The target is a bacterial protein of the asparagine synthetase B family, and the sequence used here may be a single domain of it. The site is formed by two helical stretches and their neighbouring loops, with charged and nonpolar side chains close together.

Target sequence: MIIIPYFPTTLMCGIVGLASTTPQTDRAWLSIARDTLTHRGPDDAGEWWSDNGHVGLAHRRLSILDLSPLGHQPMHLPQQGLSIVFNGEIYNFADLRHELESLGYSFRSHSDTEVLLSAYAQWGDDCLNRVNGMFAFALYDAPNQRVFLARDRVGEKPLFYRFSGGTLQFASELKSLLANPANPRQINPHALDCYLSMGFVPGSLC

The starting binder is a nanobody of 114 residues: QVQLQESGGGLVQAGGSLRLSCAASGSISDFDVVGWYRQAPGKQREFVAISVGIKTYYAGSVKGRFTISRDNAKNTVYLQMNSLEPEDTAVYYCNVIKGDTEYWGQGTQVTVSA

Predicted starting complex, target first:
């Protein structure tokens, strides 16, 4: 019999990311910010940048709790140009998966993250009206050149953000935003209450 | 609550070395993030070095010359600065982060003469 230490559910994963109107060539902040979250996921870390350099996503997870490499994040649907970092649990993912399969979607994993990606591909922003769970996530929609941030209505999974100089930064914990080599510490971060969708084209974020 | 006291600054010739120390006092220890920043006159404060767990990160202009370290038993953060150049002249600030709170020292002057 193996005795597993108790882990609070809010400490299982961590997300950070950045979206900017300018391509990012100094990418140090994303790695530093991700690593401030090592306590949430000491065993696994991922980092991804969009081809145009405007968006960076990073994730940490506890690999013992997710033994599949298909659950590694950031997670992608390449044909739809979607990328996500997710922290949480979607309680009704099995029902959503069956509905999406009936609409023609195929799944490589048993991950609720993959179900959420496909739900966004099918329903866009309206996917939040279909999801029941506790979560915080960031999704990059390359075809529409936008980043979609969301968290559950109860607020079990925190997500903080700040926006300055055409650059949006977000993180599961405030210390990730504070540990910023490129940004003077003059802009107060905000807690995300519900969701934020930002479309950006060259030269601006909406 | 934490108070930070930097020491070890001063005047040094180009090519020389200095070791900065930042002693943290108060009820909080085992910081999540420690770092060094610097500010030259008329310029914005810029990143020098950051330590997160066992990982360290350096600004490109100091990489290979500067080393950040910490001694958790002494609650002290260090910056070893080697091969100093006149461009390294600045006020150097210690920064630590615990949870949702960051703390700054008042800074120590480093002057590198040609």
């Amino acid at each position: 019999m193996i005795i597993i230490p108790y882990f609070p559910t809010t400490l299982m994963c961590g997300i950070v990311g950045l979206a900017s109107t300018t391509p990012q060539t100094d990418r140090a902040w994303l790695s530093i910010a991700r690593d401030t979250l090592t306590h949430r996921g000491p065993d696994d870390a991922g980092e991804w940048w969009s081809d145009n350099g405007h968006v960076g996503l990073a994730h940490r997870r506890l690999s013992i709790l997710d033994l599949s490499p298909l659950g590694h994040q950031p997670m992608h649907l390449p044909q739809q140009g979607l990328s996500i970092v997710f922290n949480g649990e979607i309680y009704n993912f099995a029902d959503l998966r069956h509905e999406l399969e009936s609409l023609g979607y195929s799944f490589r994993s048993h991950s609720d993250t993959e179900v959420l990606l496909s739900a966004y591909a099918q329903w866009g922003d309206d996917c939040l009206n279909r999801v029941n769970g506790m979560f915080a996530f960031a999704l990059y929609d390359a075809p529409n050149q936008r980043v979609f941030l969301a968290r559950d209505r109860v607020g079990e999974k925190p997500l903080f953000y700040r926006f300055s100089g055409g650059t949006l930064q977000f993180a599961s914990e405030l210390k990730s935003l504070l540990a910023n080599p490129a940004n003077p510490r003059q802009i107060n971060p905000h807690a995300l209450d519900c969701y934020l969708s930002m479309g950006f084209v060259p030269g601006s974020l909406c | 609550q934490v108070q930070l006291q930097e020491s070890g600054g001063g005047l040094v010739q180009a090519g020389g070395s200095l070791r900065l120390s930042c002693a943290a006092s108060g009820s909080i220890s085992d910081f999540d993030v420690v770092g060094w920043y610097r500010q030259a006159p008329g310029k914005q404060r810029e990143f020098v070095a950051i330590s997160v767990g066992i990982k360290t990160y350096y600004a490109g202009s100091v990489k290979g010359r500067f080393t950040i370290s910490r001694d958790n038993a002494k609650n002290t953060v260090y910056l070893q600065m080697n091969s100093l150049e006149p461009e390294d002249t600045a006020v150097y600030y210690c920064n630590v982060i615990k949870g949702d709170t960051e703390y700054w020292g008042q800074g120590t002057q480093v002057t590198v003469s040609a």

Both chains are numbered sequentially, without an antibody numbering scheme. All structures and binding effects here come from computation, not experiment.

What happens when the starting nanobody receives Val52→Asn and Tyr57→Ile in CDR2, with Ile97→Tyr in CDR3? The mutant is predicted to bind more weakly. In the starting design, Val52 rests against target Asp35 and Thr36, Tyr57 covers target Ser31 and Ile32 and hydrogen-bonds to Asp35, and Ile97 lies against target Lys175, Leu178 and Ala179. Isoleucine cannot make the tyrosine's hydrogen bond, which may contribute. The mutant has no reliable pose, so its contacts are unknown.

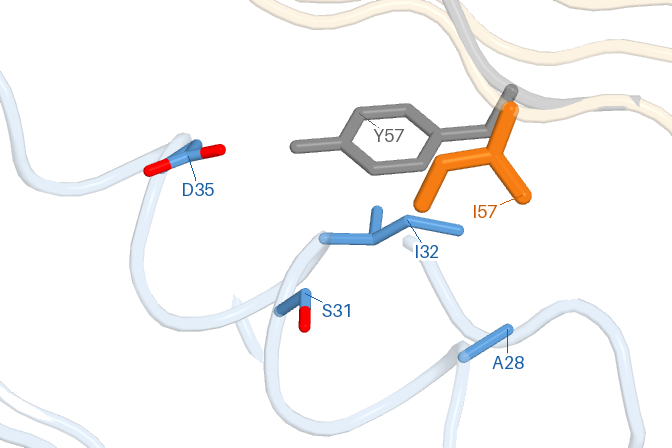
Tyr57→Ile is laid onto the earlier pose near target Ser31, Ile32 and Asp35, with the old side chain gray, the new one orange and target residues blue. These views use one predicted model apiece and draw its polar contacts as dashes; the text follows the consensus of the predictions, so the two can differ.

How does the starting design respond to Tyr57→Arg and Asp100→Trp? It underperforms badly in silico. Arginine could in principle pair with target Asp35, but it lacks the ring that covers Ser31 and Ile32. In CDR3, a bulky indole replaces the small acid beside target Leu174. Either mutation could be responsible, and the complex is too uncertain to distinguish them.

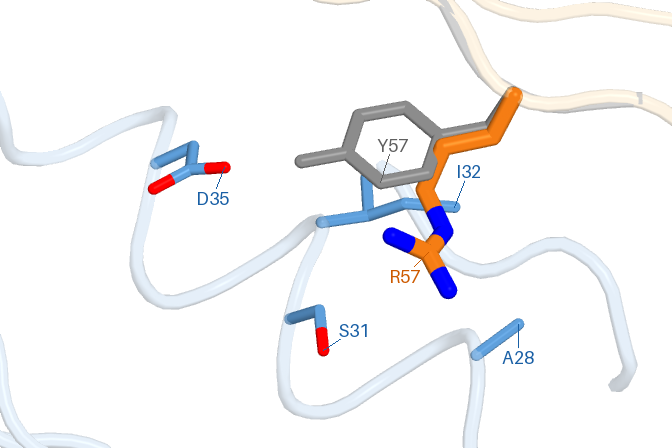
Tyr57→Arg is overlaid on the earlier pose beside target Ser31, Ile32 and Asp35.

What about Ile50→Tyr, Val52→Ser and Lys55→Leu, all in CDR2? This set is predicted to be very damaging, and no dependable pose emerges. Ile50 originally meets target Ile32 and Pro181, a nonpolar spot where tyrosine may be too large. Serine offers less surface than valine. Leucine removes a like-charge approach to target Arg34, but also the salt bridge to target Asp35.

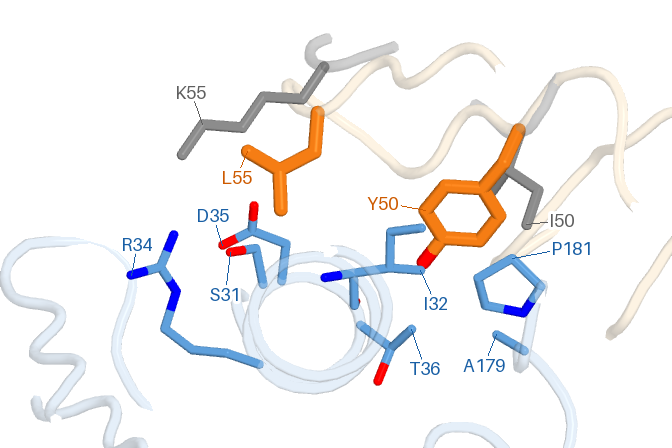
Ile50→Tyr and Lys55→Leu are placed on the earlier pose among target Ile32, Arg34, Asp35 and Pro181.

How does CDR3 fare with Gly99→Arg, Asp100→Glu and Glu102→Arg? Weaker binding is predicted. The original residues sit by target Lys175, Leu174 and Leu178 respectively, with Gly99 only grazing its neighbour. Two arginines add positive charge near the target's lysine, so repulsion is plausible, though the mutant's placement is too doubtful to confirm it.

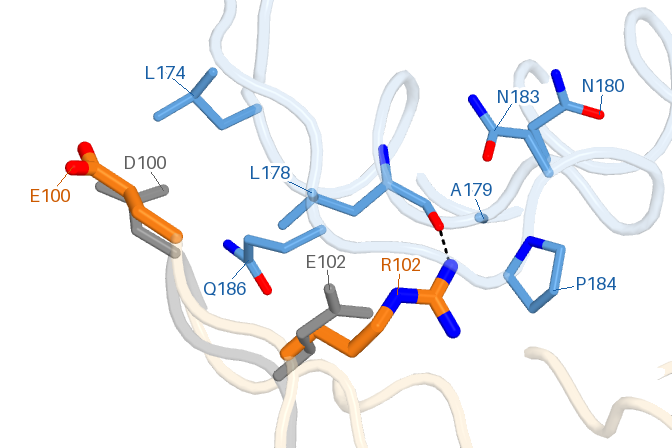
Glu102→Arg and Asp100→Glu appear with target Leu174, Leu178 and Ala179.

What follows from Asp32→Thr in CDR1 together with Val52→Asn? The mutant underperforms the starting design in silico. Threonine cannot keep Asp32's salt bridge to target Lys175, and asparagine replaces the compact, branched side chain against target Asp35 and Thr36. Without a trustworthy pose, neither loss can be singled out.

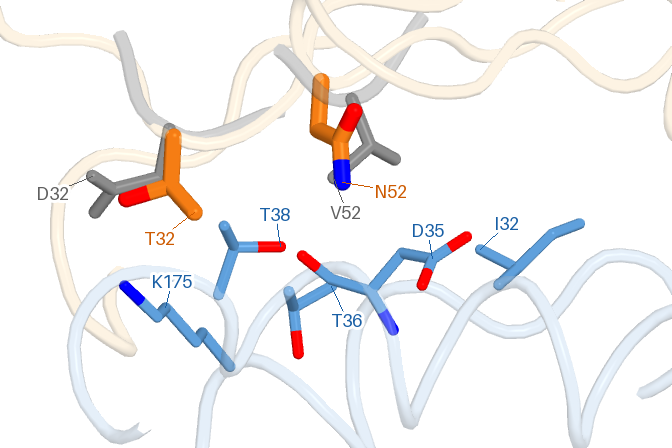
Val52→Asn and Asp32→Thr are set on the earlier pose with target Asp35, Thr36 and Lys175.

What is the effect of Tyr57→Asn with Gly99→Pro? The nanobody is predicted to bind much more weakly, and its position on the target becomes uncertain. Asparagine can form hydrogen bonds but probably lacks the reach to cover target Ser31 and Ile32 while engaging Asp35. Proline may also force CDR3 out of a shape that glycine allows.

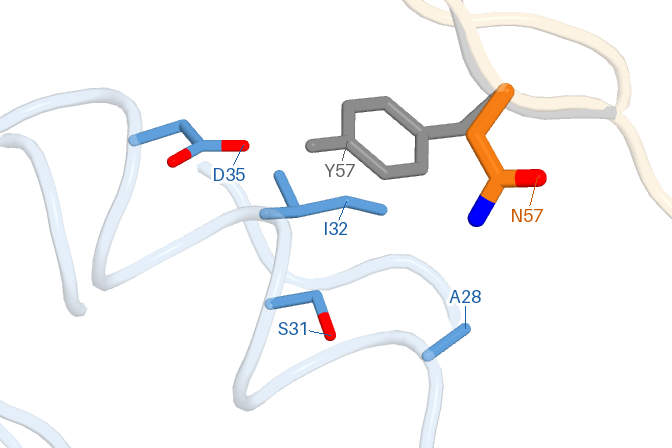
Tyr57→Asn is superimposed on the earlier pose next to target Ser31, Ile32 and Asp35.

And if the mutations are Asp32→Tyr and Tyr57→Leu? The pair is predicted to be damaging. No reliable complex is available, but neither new side chain can preserve the old polar link: the salt bridge to target Lys175 or the hydrogen bond to target Asp35. Every replacement of Tyr57 so far has fared worse, although always alongside other mutations.

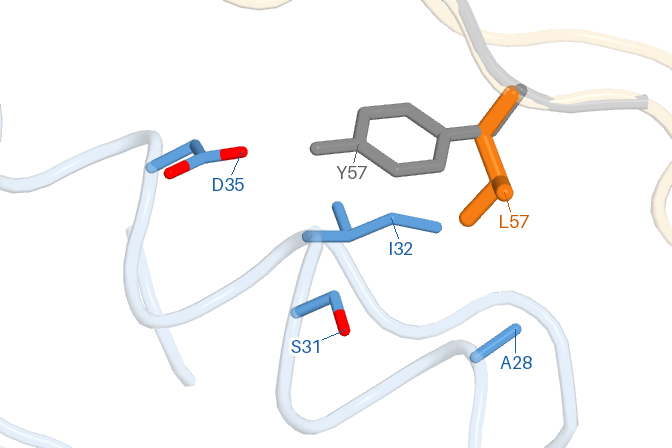
Tyr57→Leu is drawn on the earlier pose by target Ser31, Ile32 and Asp35.

Where do Val33→Lys, Val52→Thr and Lys55→Met lead? Predicted binding falls far below that of the starting design. Val33, in CDR1, touches target Ala179, and a long, charged lysine may fit poorly there. Methionine gives up the salt bridge to target Asp35, while threonine keeps valine's shape. The pose is unresolved, so these remain inferences.

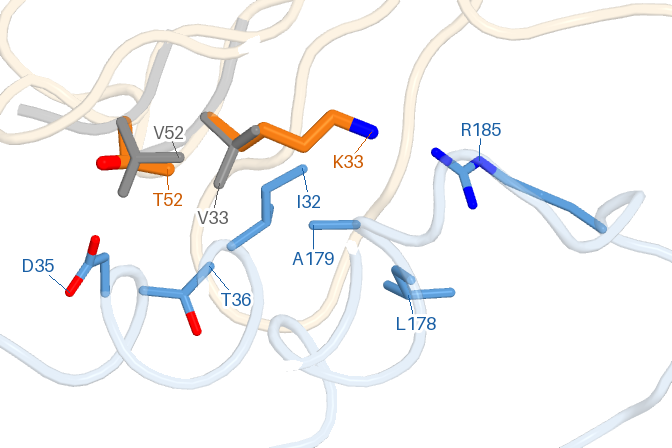
Val33→Lys and Val52→Thr are laid onto the earlier pose near target Asp35, Thr36 and Ala179.

What do Phe31→Asp in CDR1 and Asn95→Gln in CDR3 do? The mutant is predicted to bind more tightly and becomes the best design so far. Neither original residue has a steady target contact. Now the backbone of Asp31 hydrogen-bonds to target Lys175, and Gln95 brushes target Leu178. The binder's Val33 shifts from target Ala179 to Lys175, Ile50 picks up Ala179, and Asp32 loses its contact and salt bridge with Lys175. That bridge thus seems dispensable here. An acid near the lysine may help, but the new bond uses the main chain, and the two mutations share the credit.

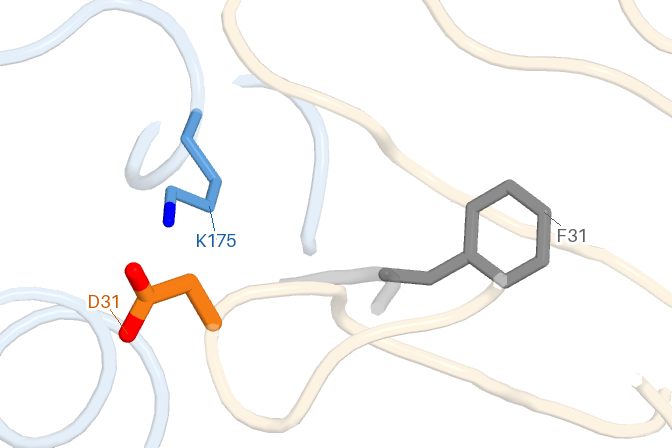
Phe31→Asp is shown beside target Lys175, with the old binder laid onto the new pose.

With Asp31 and Gln95 in place, what comes of Val52→Thr, Thr101→Ile and Glu102→Leu? The combination is predicted to be advantageous, and all three are carried forward. Thr52 keeps valine's contacts with target Asp35 and Thr36 and adds a hydrogen bond to the Asp35 backbone. Leu102 offers target Leu178 a nonpolar partner in place of an acid, while Ile101 only skims it, as threonine did. The binder's Tyr57 settles against target Ser31 and Asp35 and bonds to the Ser31 backbone. The gain comes despite losing Lys55's salt bridge and Ile50's contact with target Ala179. Threonine also appeared in the poorly performing mutant with Lys33 and Met55, so it guarantees nothing alone.

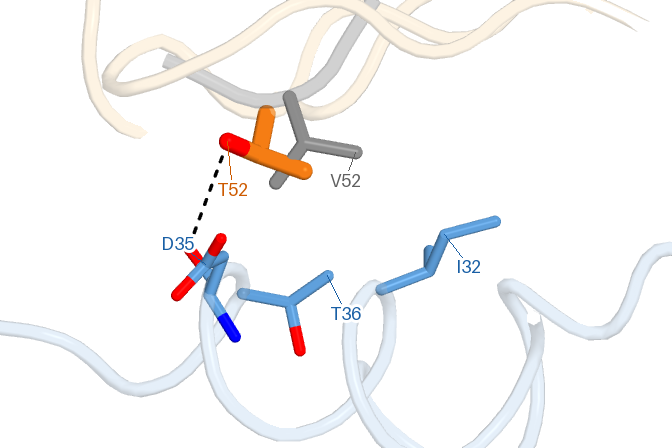
Val52→Thr is seen against target Ile32, Asp35 and Thr36.

What if Thr52→Val and Leu102→Glu are applied to this design, leaving Ile101? The mutant underperforms the best design so far in silico. The hydrogen bond from position 52 and Tyr57's added contacts disappear, while the Lys55 salt bridge and the Ile50 contact return. Thr52, Leu102 or both therefore appear to contribute, and both stay.

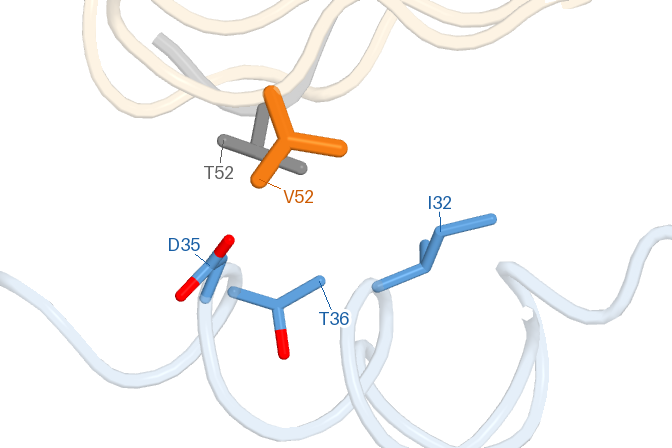
Thr52→Val is shown with target Ile32, Asp35 and Thr36.

How do Ser29→Asp and Val34→Pro in CDR1, with Gly99→Asp in CDR3, compare? This mutant outperforms the best design so far in silico and takes its place. None of the three new residues touches the target steadily, and position 99 loses its faint contact with target Lys175. Meanwhile the binder's Asp100 gains a hydrogen bond to the Lys175 backbone, and Thr52 loses its bond to the target Asp35 backbone. The contacts do not readily explain the gain, which may reflect loop shape or added negative charge.

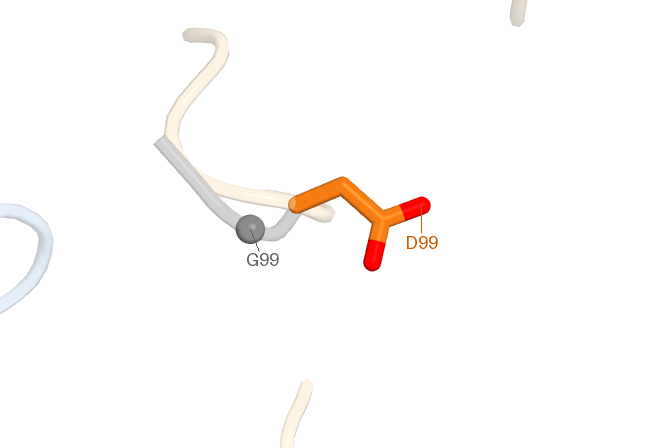
Gly99→Asp is shown with no target residue close enough to draw.

On that background, what is the result of Asp31→Thr, Ile54→Leu and Asp100→Trp? Much weaker binding is predicted, with no credible pose. Both aspartates had been hydrogen-bonded to target Lys175, and Ile54 in CDR2 had nestled against target Asp35, His39 and Arg60. The mutant removes two acids near the lysine and reshapes that CDR2 contact, any of which could matter.

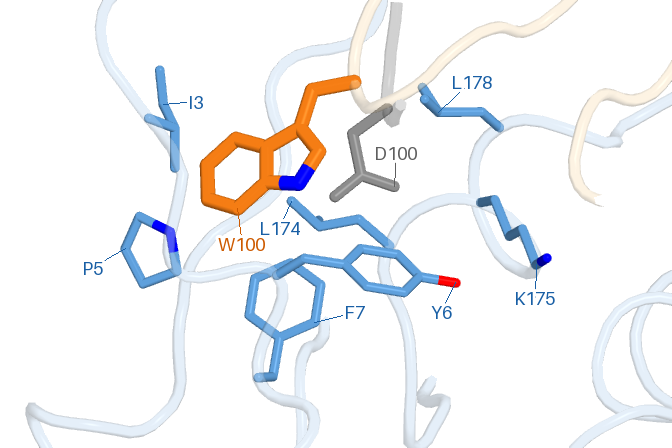
Asp100→Trp is shown among target Pro5, Leu174, Lys175 and Leu178.

What does Thr52→Ser with Asp100→Trp give? These mutations are predicted to be severely damaging, and the complex is again poorly defined. Serine keeps the hydroxyl but drops a methyl group beside target Asp35 and Thr36. Tryptophan at 100 recurs in three much poorer mutants, suggesting that it suits the spot by target Leu174 badly, though it is never tested alone.

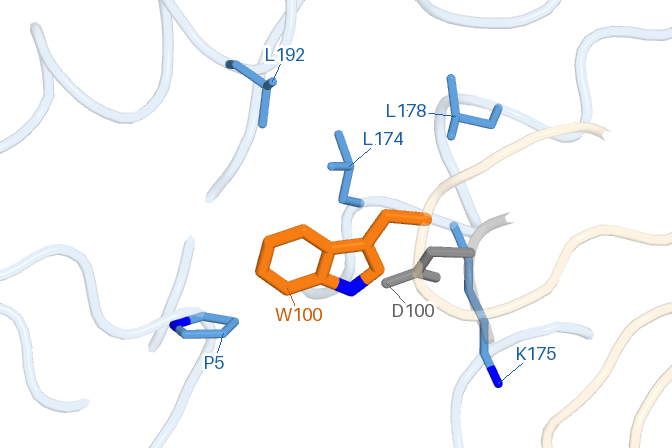
Asp100→Trp appears near target Leu174, Lys175 and Leu178.

How does the best design so far take Asp31→Gln and Asp100→Tyr? It underperforms by a wide margin in silico. Gln31 retains the main-chain bond to target Lys175 and reaches target His39, which the binder's Ile54 no longer touches. Tyr100 still meets target Leu174 but loses the hydrogen bond to the Lys175 backbone. A regained contact between Leu102 and target Leu178 does not compensate. The lost bond and the two lost negative charges are plausible causes.

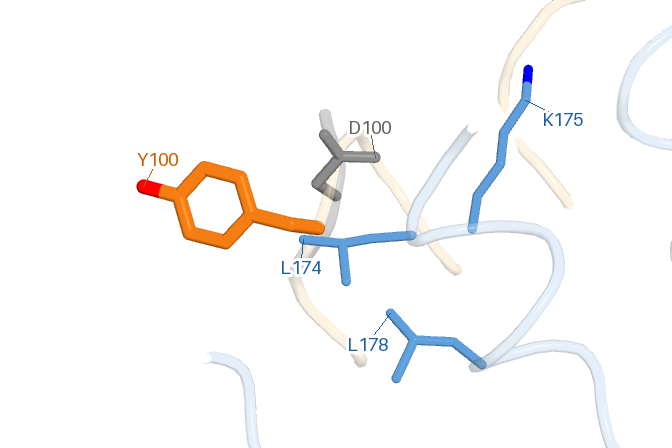
Asp100→Tyr is shown next to target Leu174, Lys175 and Leu178.

The best design overall carries Ser29→Asp, Phe31→Asp, Val34→Pro, Val52→Thr, Asn95→Gln, Gly99→Asp, Thr101→Ile and Glu102→Leu. It is predicted to bind much more tightly than the starting nanobody, with moderate confidence in the modelled interface.

Its sequence is: QVQLQESGGGLVQAGGSLRLSCAASGSIDDDDVPGWYRQAPGKQREFVAISTGIKTYYAGSVKGRFTISRDNAKNTVYLQMNSLEPEDTAVYYCQVIKDDILYWGQGTQVTVSA

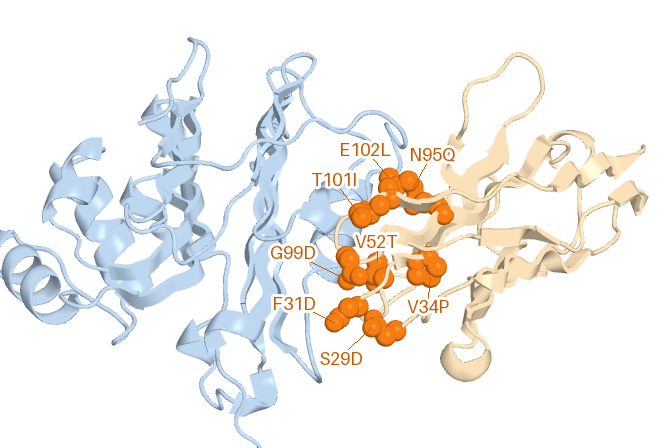
The final complex has the target in pale blue, the binder in pale orange and side chains that differ from the start as orange spheres.

The predictions favor a binder that holds both helical stretches. Against target Ser31 to Thr36, they favor nonpolar Ile50, small branched residues such as Val33 and Thr52, and Tyr57, whose ring gives coverage while its hydroxyl can bond to Asp35. The binder's Ile54 extends this patch to target His39 and Arg60. Around target Leu174 to Ala179, they favor nonpolar Ile97 and small acids at 31 and 100, both hydrogen-bonded to Lys175, with leucine at 102 a possible help. Framework Phe47 meets target Pro181, and Tyr37 and Trp104 meet target Pro184.

The predictions argue against replacing Tyr57, putting large aromatics at 50 or 100, using serine or asparagine at 52, and adding positive charge to CDR1 or CDR3. The starting salt bridges from Asp32 and Lys55 need not be preserved. Since every mutant combines several mutations, each preference at a single position remains an inference.